Q: The target is a DUF1488 domain-containing protein from Alcaligenaceae: MGTFASATNAQVKDDDIIFSLTIKGEPRKFEISGDALRECFGAEDGTGSALLKAFERGSERIRAAAEEALNAPTDGITPLGTGDFEE

The starting binder is a nanobody: EVQLVESGGGVVQPGGSLRLSCAASGFKFSIYNMYWYRQAAGIERELIASIHSRGRTYYVKSVKGRFTISRDNSENTMYLQMNSLRAEDTGLYYCAKRRPVSPDGPLLSPDARNYWGQGTLVTVSS

How does it sit on the target?

A: Every structure and outcome here is computed; none of these binders has been made or assayed. Numbering is sequential along each chain, with no antibody scheme.

The binder's CDR2 sets Arg54, Arg56 and Tyr58 against the target's acidic Asp16, Glu31 and Asp35. Binder Tyr35, Ser50 and Tyr58 gather around target Pro79, on a strand. CDR3 reaches the target's helical Arg61, Ala65 and Glu68, while framework residues meet its loop at Leu70 and Asn71.

Q: Each trial edits the baseline, the best design so far. The first is Pro100Ile, at a CDR3 proline resting on target Phe85 and Glu86. Is predicted binding stronger or weaker?

A: Weaker, so the edit is dropped. The variant has no reliable placement on the target. Proline's ring restricts the backbone and may hold the loop in a shape that fits.

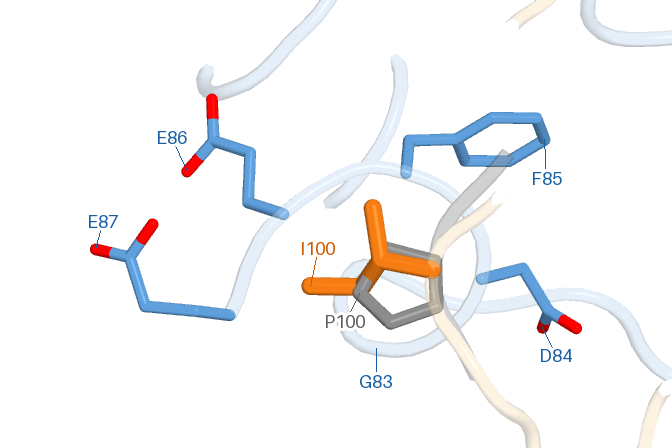
Pro100Ile laid onto the baseline pose by target Phe85 and Glu86, with the old side chain gray, the new one orange and target residues blue. In every panel, a dashed line is a polar contact in that particular model; a bond that most other predictions lack is treated as absent in the text.

Q: Tyr58Phe changes a tyrosine that hydrogen-bonds to target Glu31 and lies against Ile77 and Pro79. Which is predicted to bind more tightly, variant or baseline?

A: The baseline, which stays. The variant's pose is uncertain. Phenylalanine lacks only the hydroxyl, which suggests that the bond to Glu31 matters.

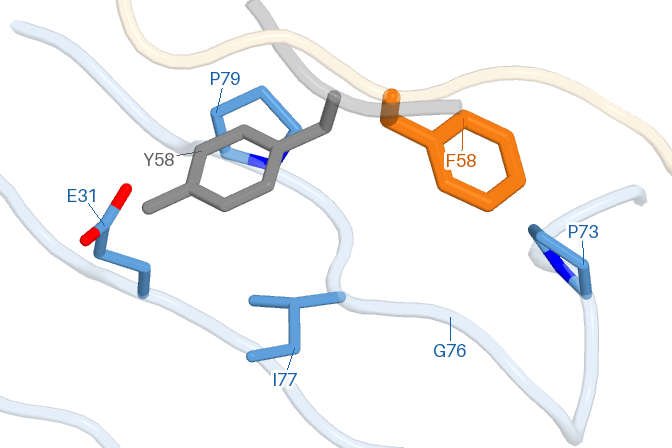
Tyr58Phe beside target Glu31, Ile77 and Pro79.

Q: Consider Arg113Phe, in CDR3, where arginine forms a salt bridge with target Glu68. Does it raise, lower or preserve predicted binding?

A: It lowers it, and arginine stays. No dependable pose emerges, plausibly because a neutral ring cannot replace the charge pairing.

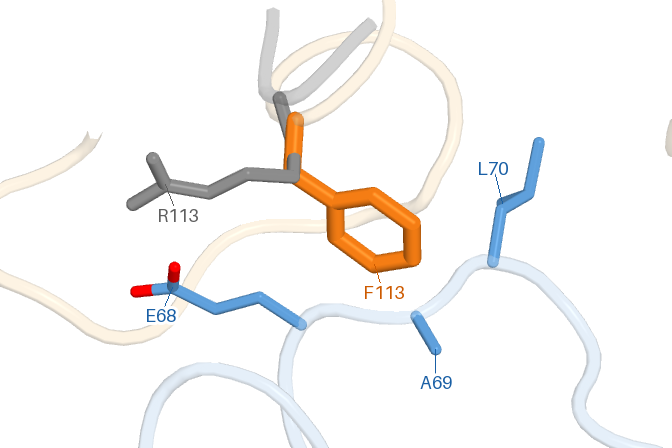
Arg113Phe overlaid on the baseline pose near target Glu68, Ala69 and Leu70.

Q: Tyr32His + Tyr58Arg replaces the tyrosine at target Glu31, and a CDR1 tyrosine that touches target Gly83 and hydrogen-bonds to Glu87's backbone. Stronger or weaker in the prediction?

A: Weaker, so neither is kept. The new contacts are uncertain. Arginine could in principle pair with Glu31, but may cover the strand less well than a ring. Either edit could be responsible.

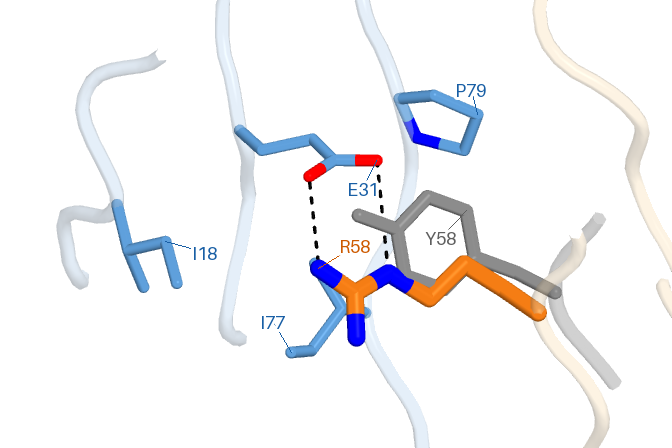
Tyr58Arg among target Ile18, Glu31, Ile77 and Pro79.

Q: Ser102Arg lengthens a CDR3 residue that only grazes target Arg61. Does variant or baseline have the tighter modelled binding?

A: Neither; they look equivalent, and serine stays. Arg102 forms a salt bridge with target Glu87, and binder Arg54 gains one with target Asp15. Such pairs may barely repay the cost of shedding water and ordering long side chains.

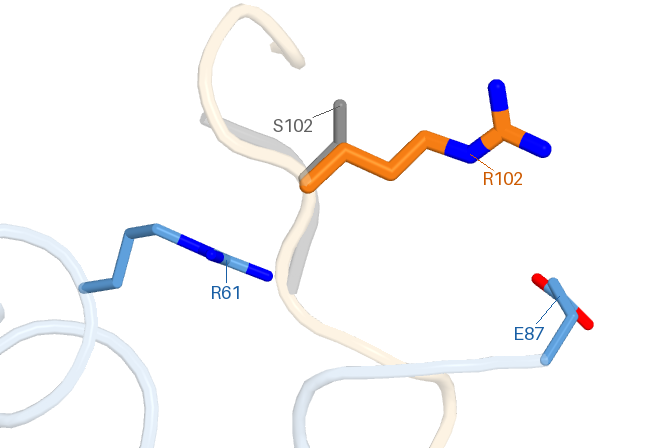
Ser102Arg with target Arg61 and Glu87.

Q: Take Pro110Phe, at a CDR3 proline lying against target Leu70. What happens to predicted binding?

A: It falls, and proline stays. The binder can no longer be placed with confidence. Although phenylalanine is hydrophobic, it may be too bulky here, or the loop may need proline's stiffness.

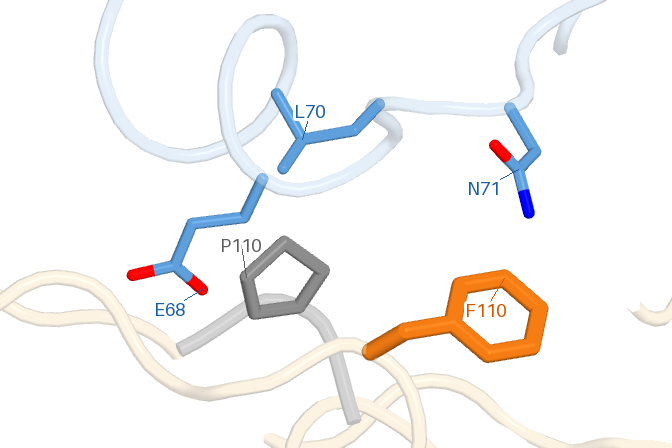
Pro110Phe near target Glu68, Leu70 and Asn71.

Q: Arg99Lys + Pro100His alters an arginine that brushes target Gly83 and Asp84, along with the proline on target Phe85 and Glu86. Is computed binding stronger or weaker?

A: Weaker, with no clear pose, and both are dropped. Losing the proline could be enough, given Pro100Ile, but this trial cannot separate the edits.

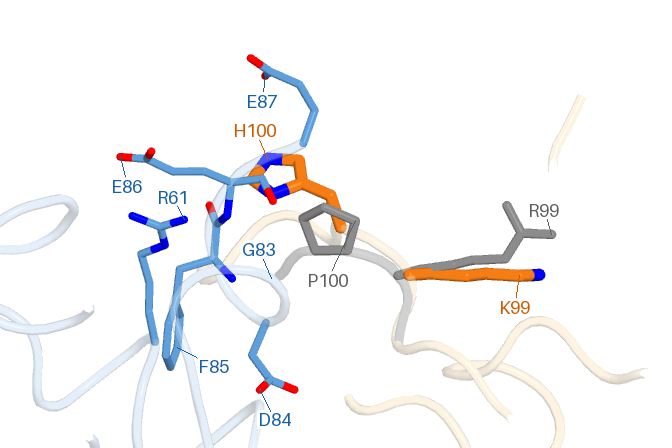
Arg99Lys + Pro100His laid onto the baseline pose by target Arg61 and Gly83 through Glu87.

Q: Tyr58Ala + Arg113Tyr changes the binder's partners for target Glu31 and Glu68. Which is expected to hold more tightly, this variant or the baseline?

A: The baseline, which stands. The variant's contacts are unresolved. Alanine lacks both ring and hydroxyl, and tyrosine lacks arginine's charge, so both edits may cost something.

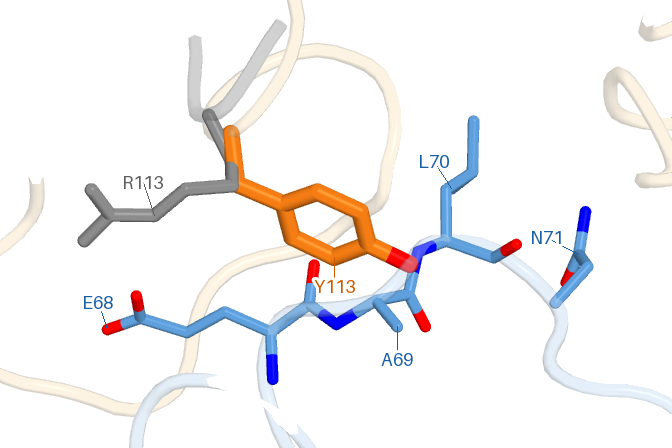
Arg113Tyr overlaid on the baseline pose beside target Glu68 through Asn71.

Q: Consider Arg56Lys, where the CDR2 arginine bridges to target Asp16 and Glu31. Does predicted binding rise, fall or hold?

A: It rises, and Lys56 joins the baseline. Lysine keeps the salt bridge to Glu31, though not the one to Asp16 in this pose. Its compact charged tip may fit more easily, but the contacts alone do not explain the gain.

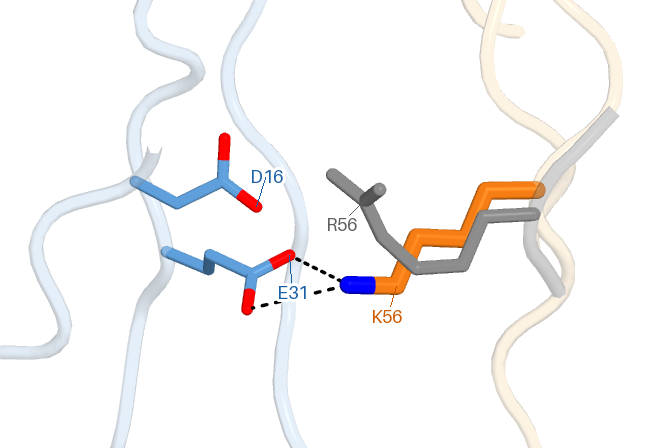
Arg56Lys with target Asp16 and Glu31.

Q: Pro100His now comes alone, with the proline touching target Phe85, Glu86 and Glu87. Stronger or weaker, as modelled?

A: Much weaker, so proline remains. Again there is no trustworthy pose. With both isoleucine and histidine faring poorly, proline's particular shape and rigidity seem important.

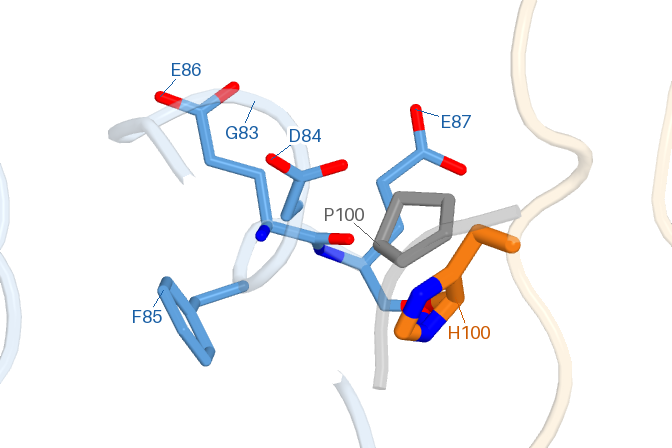
Pro100His beside target Gly83 through Glu87.

Q: Thr57Ser trims a CDR2 residue with no consistent target contact. Which version is predicted to bind more tightly?

A: Neither, and threonine stays. Serine makes no lasting contact either, so the lost methyl group probably matters little to the interface.

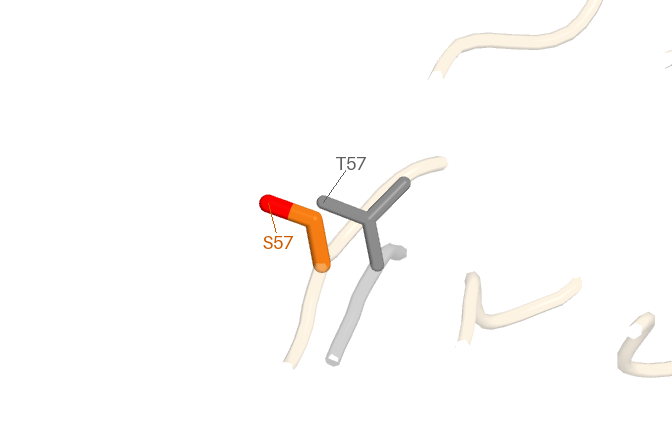
Thr57Ser, with no target residue close enough to draw.

Q: In Asn33Phe + Leu108Lys, the CDR1 asparagine skims target Pro79, Leu80 and Gly81, and the CDR3 leucine hardly reaches target Glu68. Does the pair raise, lower or preserve computed binding?

A: It raises it greatly, and both edits carry forward. Phe33 lies against all three residues the asparagine skimmed, while Lys108 has no steady partner. Binder Arg45 gains contact with target Leu70, and binder Arg98 a salt bridge to target Asp84, but CDR3 loses a hydrogen bond and packing at target Arg61. The ring may bury more surface, and lysine's charge may suit this acidic target; the trial cannot say which counts.

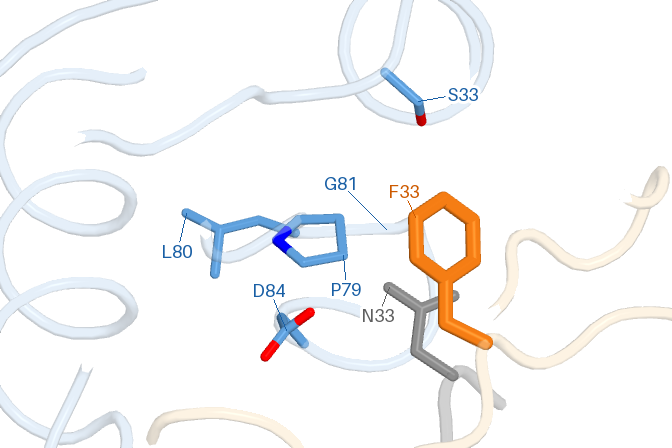
Asn33Phe against target Pro79, Leu80 and Gly81.

Q: Ser50Val changes a small CDR2 residue touching target Pro79. Is predicted binding stronger or weaker?

A: About equal, so serine stays. Valine still touches Pro79, but the pose shifts. Binder Tyr35 and Tyr37 lose their hydrogen bonds to the target backbone, while binder Ile31 picks up target Asp35, Glu39 and Thr82. The gains and losses may cancel.

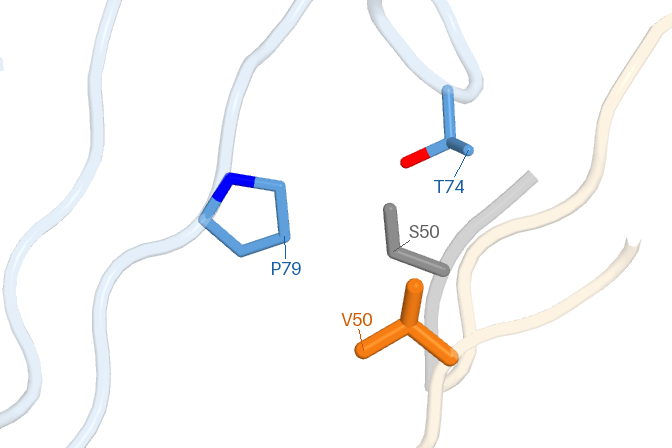
Ser50Val near target Thr74 and Pro79.

Q: His52Thr replaces a CDR2 histidine in faint contact with target Ser33 and Asp35. Which has the tighter predicted binding, variant or baseline?

A: The variant, which becomes the baseline. Thr52 only grazes target Pro79. Binder Arg98 gains contact with target Ala69 but loses its Asp84 salt bridge, and binder Arg45 leaves target Leu70. These contacts give no clear explanation; perhaps a smaller residue lets its neighbours settle.

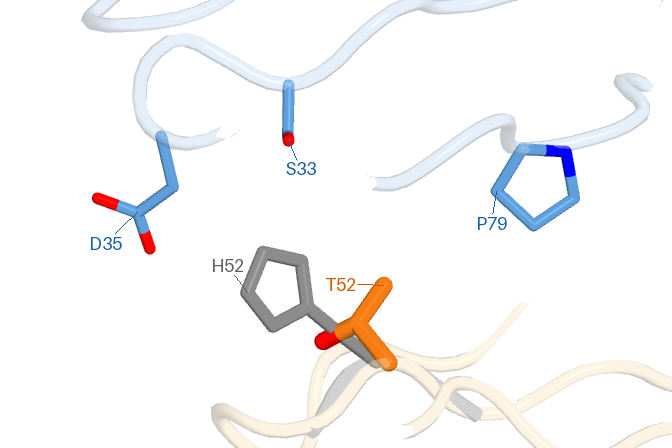
His52Thr with target Ser33, Asp35 and Pro79.

Q: Consider Tyr32His + Val101Asp. The tyrosine rests on target Gly83; the valine sits against target Ala64 and Ala65 and shares a backbone hydrogen bond with Asp84. What happens to modelled binding?

A: It drops sharply, and neither edit is kept. No convincing pose remains. Aspartate would bring a negative charge to a nonpolar helix patch near acidic residues, a likely penalty, though His32 may contribute.

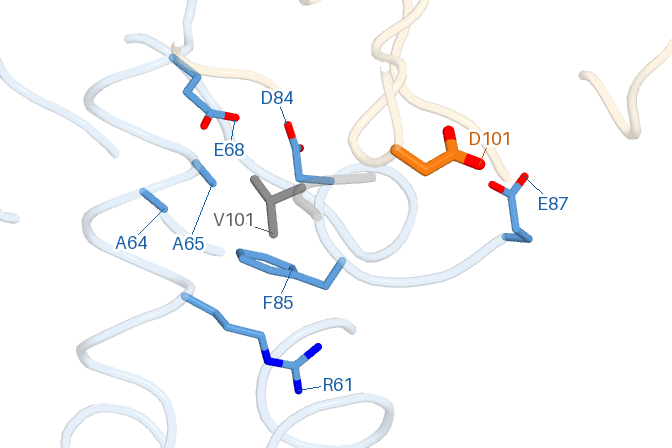
Val101Asp laid onto the baseline pose near target Ala64, Ala65, Glu68 and Asp84.

Q: Ser50Ile + Arg54Gly changes the serine on target Pro79 and an arginine that pairs with target Asp35, close to the target's like-charged Arg38. Stronger or weaker in the prediction?

A: Weaker, so the baseline holds. Ile50 still touches Pro79, but Gly54 scarcely reaches Asp35. The pose shifts, bringing binder Ile31 and Tyr32 to target Thr82 and breaking the hydrogen bonds of binder Tyr35 and Tyr37. Ser50Val tolerates similar losses, so the missing salt bridge is a suspect, as is isoleucine's extra bulk.

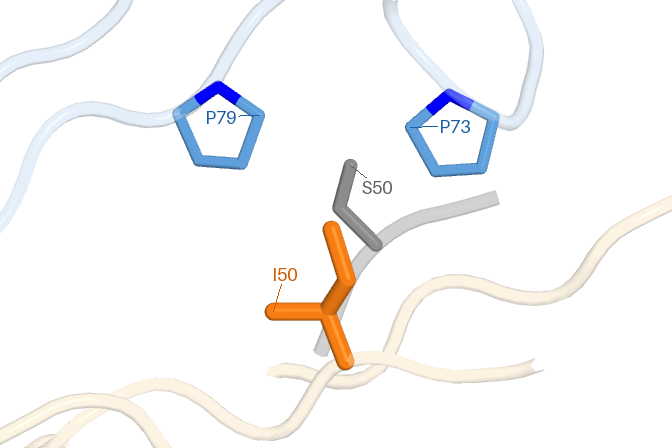
Ser50Ile near target Pro73 and Pro79.

Q: Phe33Trp + Tyr35Lys enlarges the ring on target Pro79, Leu80 and Gly81, and replaces a tyrosine that leans on Pro79 and bonds to its backbone. Which design is computed to bind more tightly?

A: The baseline, by far, and it stays. The variant has no reliable pose. Tryptophan may crowd the strand, or lysine may be a poor substitute for tyrosine's packing and hydrogen bond.

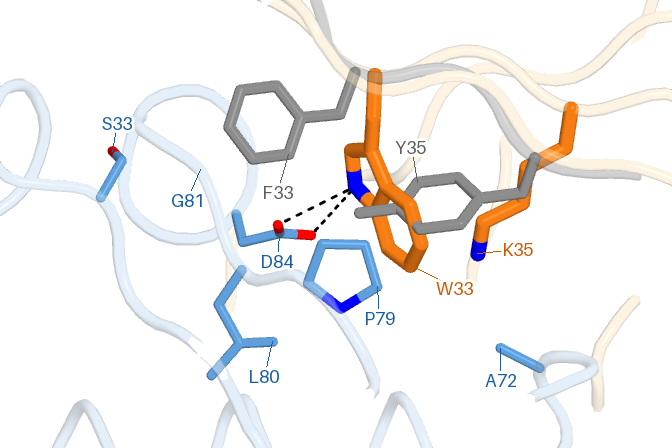
Phe33Trp + Tyr35Lys by target Pro79, Leu80 and Gly81.

Q: Phe33Asn restores the original residue where the ring covers that same stretch. Does it raise, lower or preserve predicted binding?

A: It preserves it, and the baseline keeps Phe33. Asparagine touches the stretch only lightly. Binder Thr52 closes onto target Pro79, and binder Lys61 loses a backbone bond to target Asp75. The earlier gain may therefore owe much to Lys108, or Thr52 may now compensate for the missing ring.

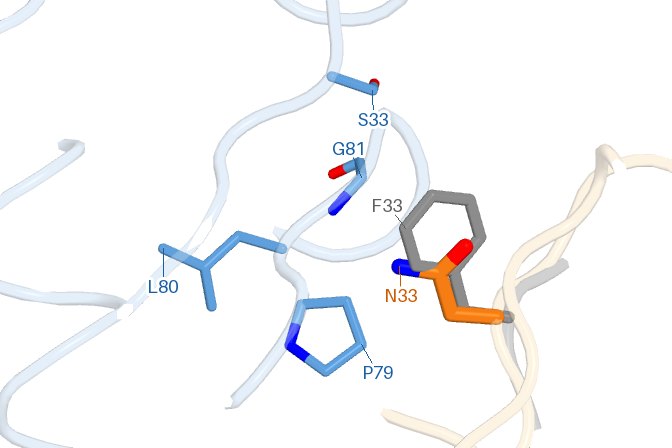
Phe33Asn beside target Ser33, Pro79, Leu80 and Gly81.

Q: Tyr58Met + Asp111Val replaces the tyrosine on target Glu31, Ile77 and Pro79, and a CDR3 aspartate that brushes target Leu70. Is modelled binding stronger or weaker?

A: Much weaker, and both are dropped. Met58 keeps Ile77 and Pro79 but loses Glu31. Val111 still hardly meets Leu70, and binder Pro103 regains target Arg61. The lost hydrogen bond fits every other Tyr58 replacement, though removing Asp111 may also hurt.

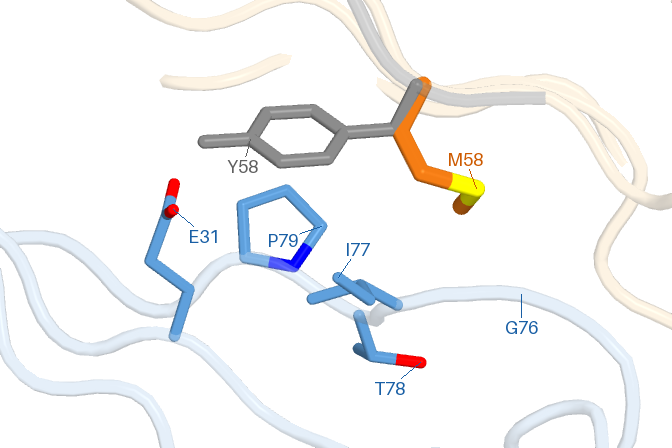
Tyr58Met among target Glu31, Ile77 and Pro79.

Q: Which design is best overall?

A: The one carrying Asn33Phe + His52Thr + Arg56Lys + Leu108Lys: EVQLVESGGGVVQPGGSLRLSCAASGFKFSIYFMYWYRQAAGIERELIASITSRGKTYYVKSVKGRFTISRDNSENTMYLQMNSLRAEDTGLYYCAKRRPVSPDGPLKSPDARNYWGQGTLVTVSS

Its predicted binding is far better than the starting design's. The interface is confidently modelled, with Lys56 reaching both target Asp16 and Glu31.

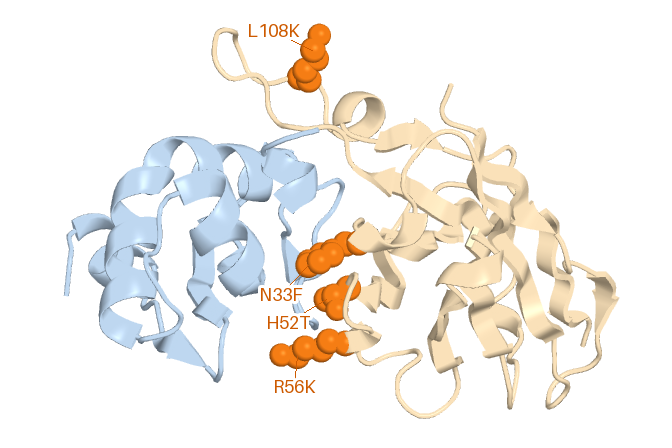
The final complex, with the target pale blue, the binder pale orange and side chains changed from the start as orange spheres.

Q: What does this target want from a binder?

A: The predictions favor positive charges facing its acids: binder Lys56 at Asp16 and Glu31, Arg113 at Glu68, and probably Arg54 at Asp35. Around target Pro79, they favor binder Tyr58, whose hydroxyl reaches Glu31, and threonine over histidine at 52. Binder Tyr35 probably helps there too. Phe33 and Lys108 are favored as a pair, although the ring looks dispensable with Thr52 present.

In CDR3, they favor prolines at 100 and 110, and probably a small nonpolar residue at 101 against the target's helix. Binder Tyr37 and Trp116 also meet target Leu70, though no trial probes them.

They argue against replacing those prolines, removing Tyr58's hydroxyl, neutralizing Arg113 and, less certainly, putting a charge at 35 or 101. Extra bulk at 50 shifts the pose without predicted benefit, and an added salt bridge, as at 102, need not improve anything.